The target was the phage regulatory protein CII (CP76) from Pseudomonas.

Target sequence: MEHIENAVHETVLDAGAKKLAPMIGLSHTALLQRTNPKNDDHKLTLAQFFLINLHSKDQRSLRALAAELGYELAPIQKASKATPMAALMETLRDSASTTQVAMDALADSVLTAQEKRDIETAVAKEMRSLQEFLNAIKSSAGLQQVG

Starting antibody Fv, with heavy (HC) and light (LC) chains each numbered sequentially: VH: QVQLTESGPGLVAPSQSLSITCTVSGFSLTTRAVHWVRQPPGKGLEWLVVIDTQDDTEYNSALKSRLSISKDNSKSQVFLKMNSLQTDDTAMYYCARGAHLDYWGQGTTLTVSS VL: DIELTQSPATLSVTPGDSVSLSCRASQSIFNYLHWYQQKSHESPRLLIKYADTLESGIPSRFSGSGSGTDFTLSINSVETEDFGMYFCQQYLDEPWTFGGGTKLEIK

The predicted pose of the binder on its target:
């Protein structure tokens, strides 16, 4: 809990507590006190937690909450504007890139910290393009024959 | 790794303007505020300005008329400008990260001298 | 502006001594106080958050206490690397302000 509360407090300070407080419906001091991880007497309501995340546009505390429960956050994917074919081509490019990066890094028995990061970056990119392709398929309003 | 690095002109004549750049890495300027703090030689720390994650700024009122701050999120850079420099603006200038000033740059020395 | 007054201005000790540094605020700042260490020719380093919470990587011989207007940084058994300047800083309200500092020096 303290980890999550510290993330909220930092978010409020980084976004500007004086400006954020009226958007949350609190005074400047009340906002600081309710987000203070060392103050057990004043607690943030769920609505206030939501409004902090909404108005700060910073999900650091929500991510901390998810991590404490063993989950990661992913943004909800909006309907894709890409055609299914364009999105598919991007997945192919990303898959080739992942394969090349992984083959180069795994060619010997030693995997450096930089090589691990390179693979992770390539895989993350491929996962995003696969999700984008799925979104493009879901967004298709029935296939039309080109004609 | 979180890093901040200041770069500036070093020596400037009185009445001229200062421009210092803070280049950051290991975090995004869209999720962490950046503060500027200065330290005259042999003296204490003076908070100057913050640019927050909403692109709003708050200035030390004593210096507000001479300061401006801006940033370029895509380049991970924060820019400090100060006009009408005087010899008592001679100091080490630091940029520092976020709510607790938990990471500081190495600082850049400004000397204002004829 | 919220003033922070640090005392003493200089504290001369030998390694192994235990010391306390004081920071007093001109008005209540609750626990919105940080402590920093600054060694010669270095940038400040965050030691303590929320007046009493030790930052990750800081030796346990450092501790902070206090709330409201009176705050204390304590160092149990000072080591040679502890000599330098110590600043308190408030973040209740802008402008954020620092105390004048306490120099911890070898006797």
């Amino acid at each position: 809990m303290e980890h999550i509360e510290n993330a909220v407090h930092e978010t409020v300070l980084d976004a500007g507590a004086k400006k954020l407080a009226p958007m949350i419906g609190l005074s400047h001091t009340a906002l600081l006190q309710r987000t203070n991880p060392k103050n057990d007497d004043h607690k943030l309501t769920l609505a206030q937690f939501f409004l902090i995340n909404l108005h700060s546009k910073d999900q650091r505390s929500l991510r901390a909450l998810a991590a404490e429960l063993g989950y990661e956050l992913a943004p909800i994917q909006k309907a894709s504007k890409a055609t299914p074919m364009a999105a598919l081509m991007e997945t192919l490019r990303d898959s080739a890139s992942t394969t090349q990066v992984a083959m180069d890094a795994l060619a010997d028995s030693v995997l450096t910290a930089q090589e691990k990061r390179d693979i992770e970056t390539a895989v993350a990119k491929e996962m995003r393009s696969l999700q984008e392709f799925l979104n493009a398929i879901k967004s298709s309003a029935g296939l039309q024959q080109v004609g | 790794q979180v890093q901040l690095t200041e770069s500036g002109p070093g020596l400037v004549a009185p009445s001229q303007s200062l421009s210092i750049t803070c280049t950051v890495s290991g975090f995004s300027l869209t999720t962490r505020a950046v503060h500027w703090v200065r330290q005259p030689p042999g003296k204490g720390l003076e908070w100057l300005v913050v640019i927050d994650t909403q692109d709003d700024t708050e200035y030390n009122s004593a210096l507000k008329s001479r300061l401006s701050i801006s940033k370029d999120n895509s380049k991970s850079q924060v820019f400090l400008k100060m006009n009408s420099l005087q010899t008592d603006d001679t100091a080490m200038y630091y940029c520092a990260r976020g709510a607790h000033l938990d990471y500081w740059g190495q600082g850049t020395t400004l000397t204002v001298s004829s | 502006d919220i003033e922070l007054t640090q005392s003493p201005a200089t504290l001369s000790v030998t390694p192994g001594d235990s010391v306390s540094l004081s920071c007093r605020a001109s008005q209540s700042i609750f626990n919105y106080l940080h402590w920093y260490q600054q060694k010669s020719h270095e940038s400040p380093r965050l030691l303590i958050k929320y007046a009493d919470t030790l930052e990750s990587g800081i030796p346990s011989r450092f501790s902070g206490s206090g709330s409201g207007t009176d705050f204390t940084l304590s160092i149990n058994s000072v080591e040679t690397e502890d000599f330098g300047m110590y600043f308190c800083q408030q973040y209740l309200d802008e402008p954020w302000t620092f105390g004048g500092g306490t120099k911890l020096e070898i006797k």

All structures and binding effects described here were computed, and none was tested experimentally.

With HC G98H, predicted affinity for the target fell. The glycine, in CDR-H3, had only grazed target D14, and the variant could not be placed on the target with confidence. There may have been too little room for an imidazole ring.

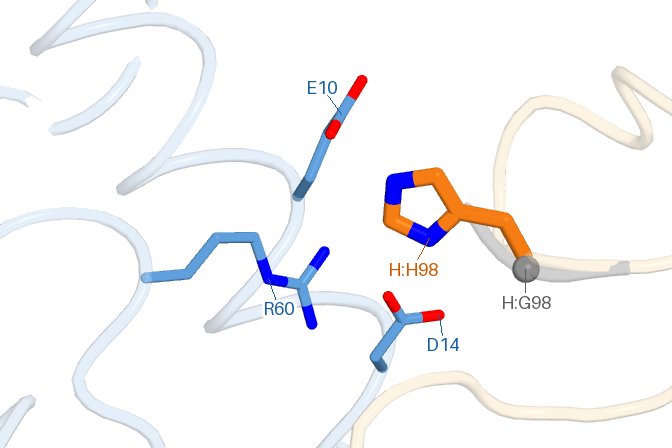
HC G98H overlaid on the earlier pose near target E10, D14 and R60, with the old side chain gray, the new one orange and target residues blue. In every panel, a dashed line is a polar contact in that particular model; a bond that most other predictions lack is treated as absent in the text.

When HC T31L + LC Y50Q was applied, modeled binding stayed about the same. HC 31, in CDR-H1, kept its backbone hydrogen bond to target R60. LC Y50, in CDR-L2, had hydrogen-bonded to target N6 and lain against H9, P37 and K38; glutamine bonded to H9 and kept the K38 contact. A new salt bridge from LC D52 to target K38 may have offset the lost packing. Neither substitution was kept.

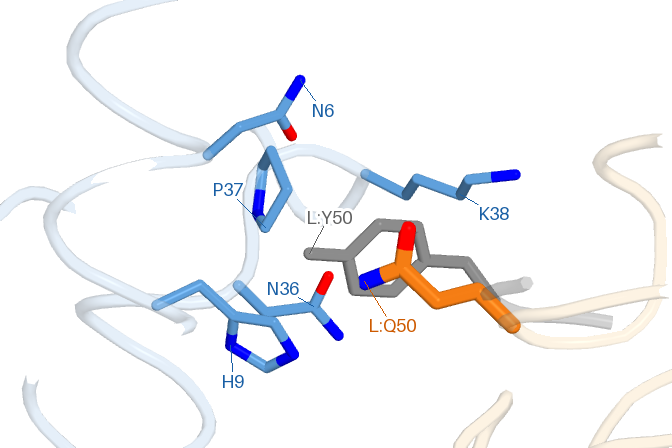
LC Y50Q with target N6, H9, N36, P37 and K38.

HC T53P + HC G98M was a predicted loss for binding. HC T53, in CDR-H2, had rested on target D14 and made two hydrogen bonds to its backbone, but the variant had no reliable pose. Proline lacks both a hydroxyl and an amide hydrogen, and methionine again put bulk at HC 98, so either could have been responsible.

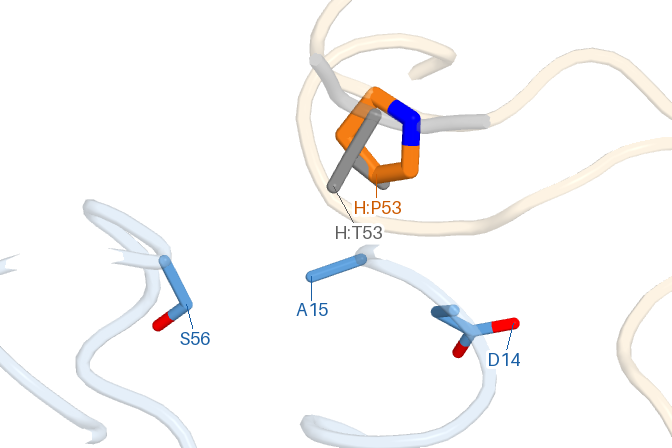
HC T53P overlaid on the earlier pose, with target D14, A15 and S56.

With HC A99N, affinity was expected to drop. This CDR-H3 alanine had nestled against target E10 and L13 while its backbone bonded to D14. Asparagine left the binding mode uncertain, perhaps because a larger, polar group fitted poorly where a methyl had met the helix.

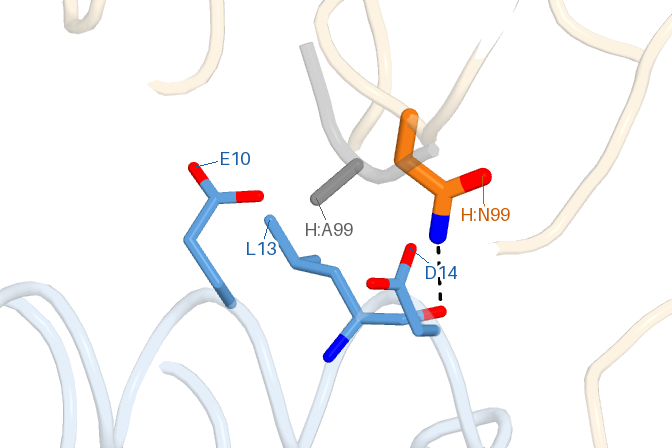
HC A99N with target E10, L13 and D14.

Once LC Y91F was applied, the computed interaction strengthened. The CDR-L3 tyrosine had hydrogen-bonded to target H9 and packed against L13; phenylalanine kept only the packing. LC Y32 picked up contacts with target H9 and N36, and HC T31 with D58, although hydrogen bonds to target N6 and the Q33 backbone disappeared. These mixed changes did not clearly explain the gain. This variant became the working design.

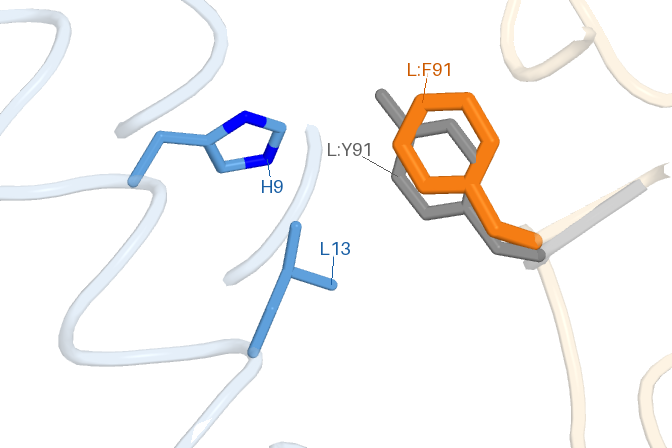
LC Y91F with target H9 and L13.

HC D52Y was a gain for predicted binding. In CDR-H2, aspartate had touched only target A15, whereas tyrosine spread across D14, A15 and G16, where the helix ends. A flat ring probably suited the surface left open by alanine and glycine, and it also removed a negative charge near target D14. HC T53 lost one bond to that residue, while LC E94 gained a salt bridge to target K18. The substitution was carried forward.

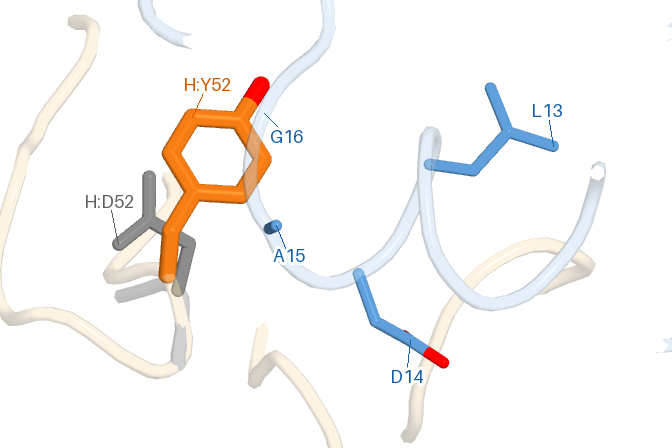
HC D52Y with target L13, D14, A15 and G16.

With HC E58Q, predicted affinity hardly moved. Both side chains merely brushed target K18, so the charge at this CDR-H2 position apparently contributed little. The working design kept its glutamate.

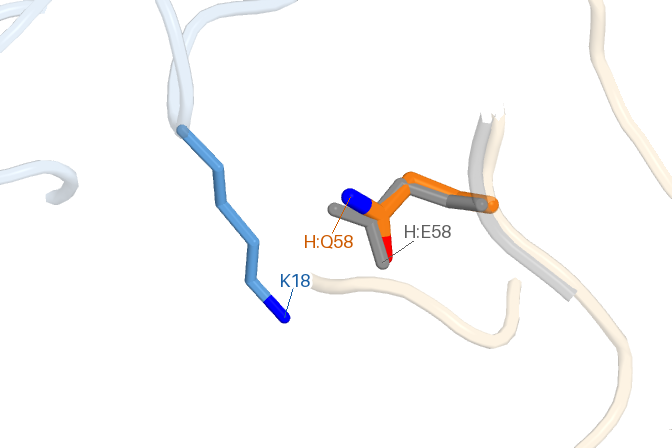
HC E58Q with target K18.

When HC T31R was introduced, modeled binding remained much as before. The hydrogen bond to target R60 survived, as one made by the backbone could. Arginine brought a positive charge close to target R63 with no evident benefit, and it was not retained.

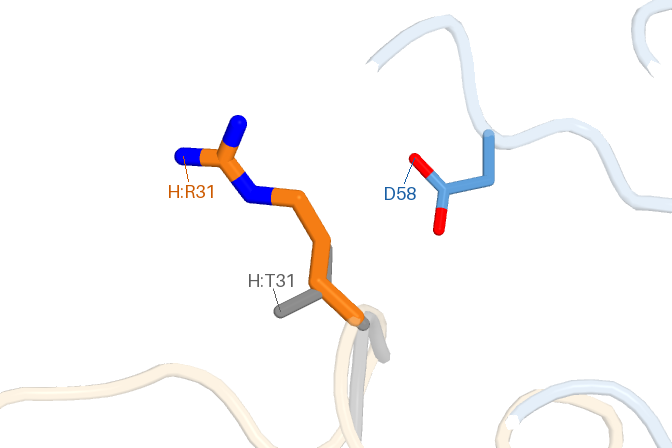
HC T31R with target D58.

HC A33I + HC G98P was a computed loss for binding. In CDR-H1, isoleucine still touched target D14 but lacked the alanine's backbone hydrogen bond, and proline made as little contact as glycine had. HC A99 lost its own bond to target D14, and both it and HC H100 lost interactions with E10. A new salt bridge from HC E58 to target K19 did not make up the difference. Either substitution might have disturbed the fit around target D14, and both were dropped.

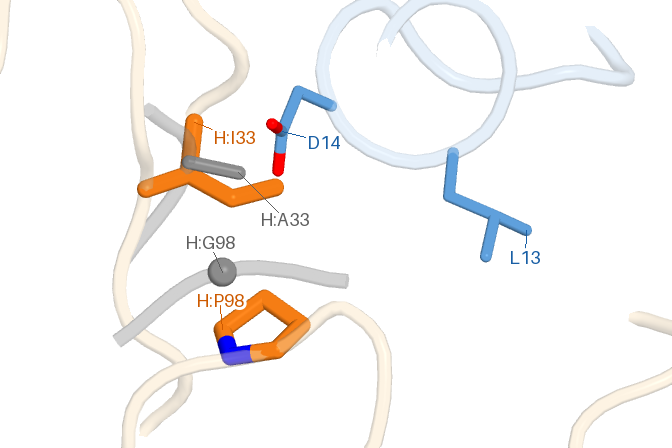
HC A33I + HC G98P with target L13 and D14.

With HC D56N + LC L92F, affinity was predicted to rise. HC 56, in CDR-H2, stayed against target K19 but exchanged its salt bridge for a hydrogen bond to the A15 backbone. LC 92, in CDR-L3, kept its backbone bond to target H28, and the new ring reached T29 and L32. Added nonpolar packing and an amide able to donate to a carbonyl were both plausible contributors, but their effects could not be separated. Both entered the working design.

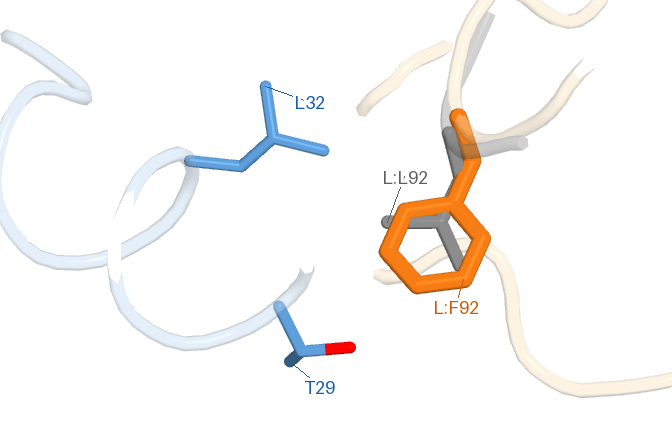
LC L92F with target T29 and L32.

When the reversion LC F91Y was applied, modeled binding was essentially unchanged. Either ring lay against target L13, and the restored hydroxyl did not recover its bond to H9. Hydrogen bonds from HC H100 to target E10 and from LC Y32 to the Q33 backbone were lost. The earlier advantage of phenylalanine thus seemed to depend on context, though it stayed in the working design.

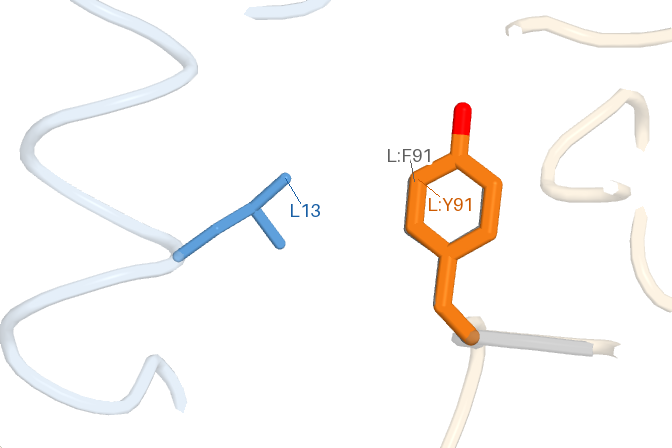
LC F91Y with target L13.

LC Y32F was roughly neutral for predicted binding. This CDR-L1 tyrosine had hydrogen-bonded to target Q33 and N36 and to the backbone of L32 and Q33. Phenylalanine gave up all those bonds and the packing on Q33, yet still lay against H9, L32 and N36, while HC Q54 gained a bond to the target S56 backbone. The ring may have mattered more than the hydroxyl. Tyrosine was retained.

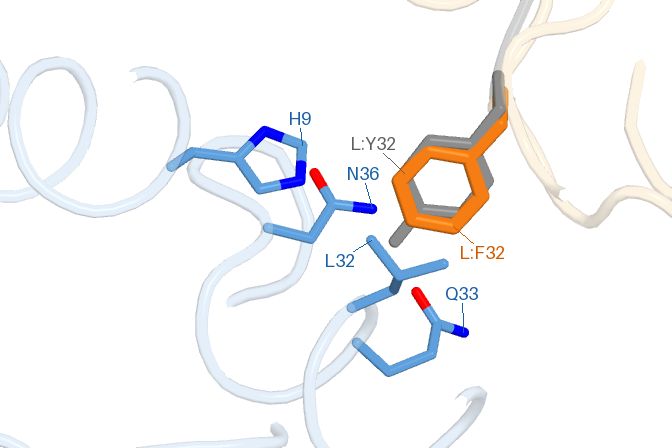
LC Y32F with target H9, L32, Q33 and N36.

With HC Y52S, computed affinity declined. Tyrosine had covered target D14, A15 and G16, but serine scarcely reached D14. HC R32 also lost its salt bridges to target E10 and D14, and HC Q54 its bond to the H55 backbone, although HC E58 paired with K19. Since serine is also uncharged, the tyrosine's advantage over aspartate probably owed more to surface coverage than to charge removal. Tyrosine stayed.

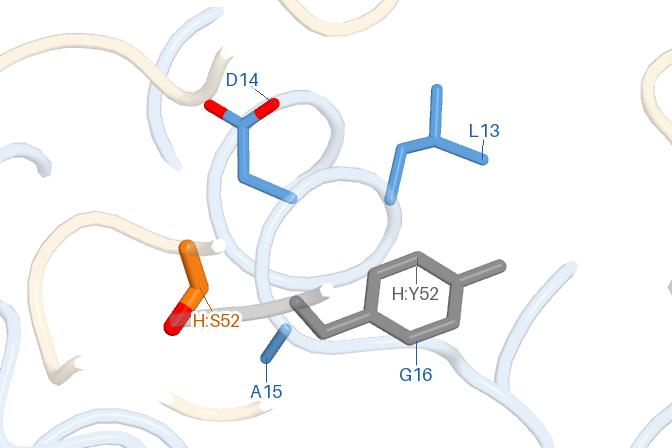
HC Y52S with target L13, D14, A15 and G16.

When HC E58D was made, the predicted interaction held about level. The shorter acid remained at the fringe of target K18, and a new hydrogen bond from LC E94 to target H28 brought no clear benefit. The working design was left as it was.

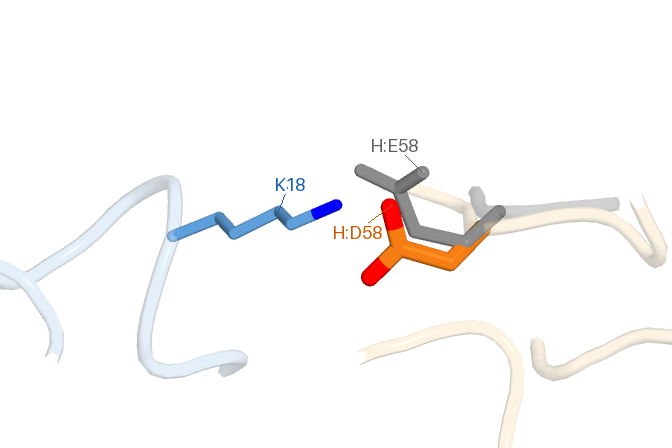
HC E58D with target K18.

HC A33H + HC Q54T was a loss for modeled binding. Histidine hydrogen-bonded to target D14, but alanine's backbone bond was gone. In CDR-H2, threonine traded glutamine's bond to the target H55 backbone for one to A15, and touched A15 and S56. Nearby HC residues gained bonds to target D14 and K19, whereas HC R32 lost its E10 salt bridge and R60 packing, and HC T31 its D58 contact. A larger residue at HC 33 may have displaced CDR-H1, though the threonine could not be excluded as a cause. Neither was kept.

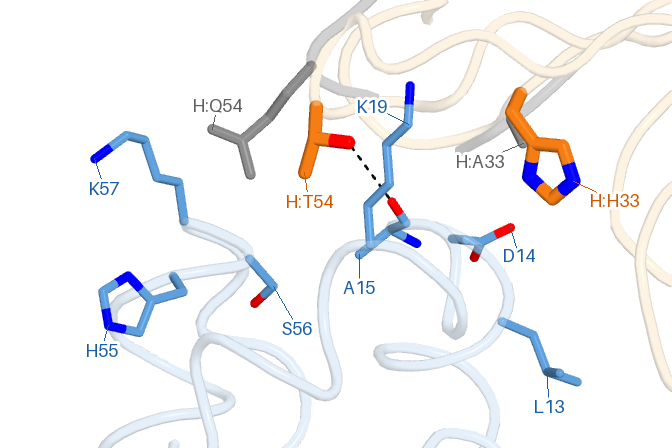
HC A33H + HC Q54T with target L13, D14, A15, K19, H55, S56 and K57.

With LC E94D, affinity was expected to stay about the same. The CDR-L3 glutamate had engaged target K18 through a salt bridge, packing and a backbone hydrogen bond, while aspartate made only marginal contact. The contacts did not explain why this cost so little, although LC D93 offered a neighboring acid. Glutamate was retained.

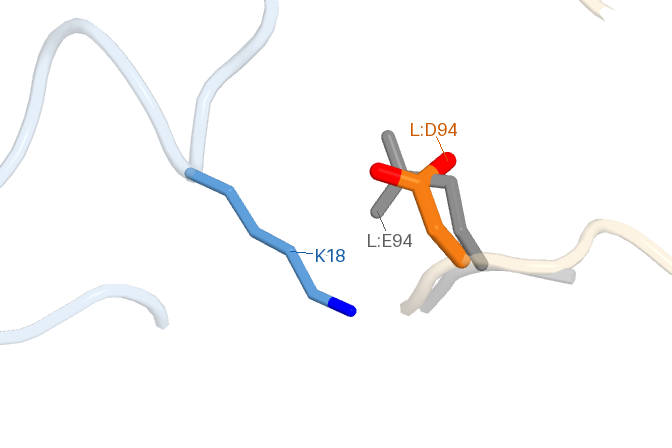
LC E94D with target K18.

The best design overall carried HC D52Y + HC D56N + LC Y91F + LC L92F. It was predicted to bind far better than the starting antibody, with moderate confidence in the modeled interface.

Final sequence: VH: QVQLTESGPGLVAPSQSLSITCTVSGFSLTTRAVHWVRQPPGKGLEWLVVIYTQDNTEYNSALKSRLSISKDNSKSQVFLKMNSLQTDDTAMYYCARGAHLDYWGQGTTLTVSS VL: DIELTQSPATLSVTPGDSVSLSCRASQSIFNYLHWYQQKSHESPRLLIKYADTLESGIPSRFSGSGSGTDFTLSINSVETEDFGMYFCQQFFDEPWTFGGGTKLEIK

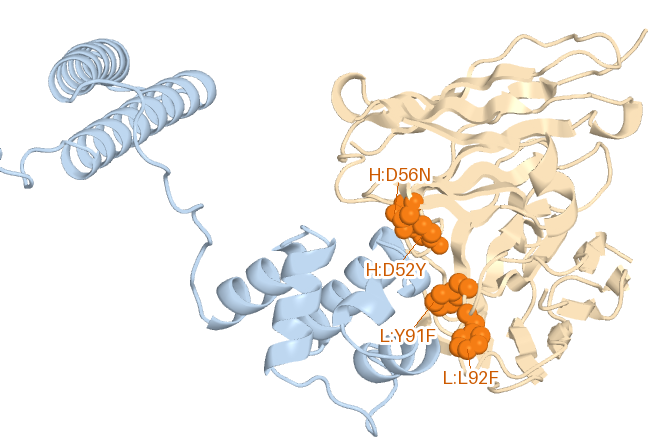
The final complex, with the target pale blue, the binder pale orange and side chains that differ from the start shown as orange spheres.

Overall, the predictions favored a close fit around target E10, L13 and D14. Target D14 was held by backbone bonds from HC A33, T53 and A99 and a salt bridge from HC R32, while HC H100 bonded to target E10. Small residues were preferred at HC 33, 98 and 99. Enlarging them, or placing proline at HC 53, looked best avoided, although only HC G98H and HC A99N were tested alone.

Around that core, the models favored aromatic rings: tyrosine at HC 52 over target D14 to G16, where serine fell short, either phenylalanine or tyrosine at LC 91 against L13, and either ring at LC 32 against H9, L32 and N36. Phenylalanine at LC 92, against target T29 and L32, was favored jointly with asparagine at HC 56, bonded to the A15 backbone. The substitutions tried at HC 31, HC 58, LC 50 and LC 94 made little predicted difference, and extra salt bridges to target K19 did not rescue variants that had lost contacts around E10 and D14.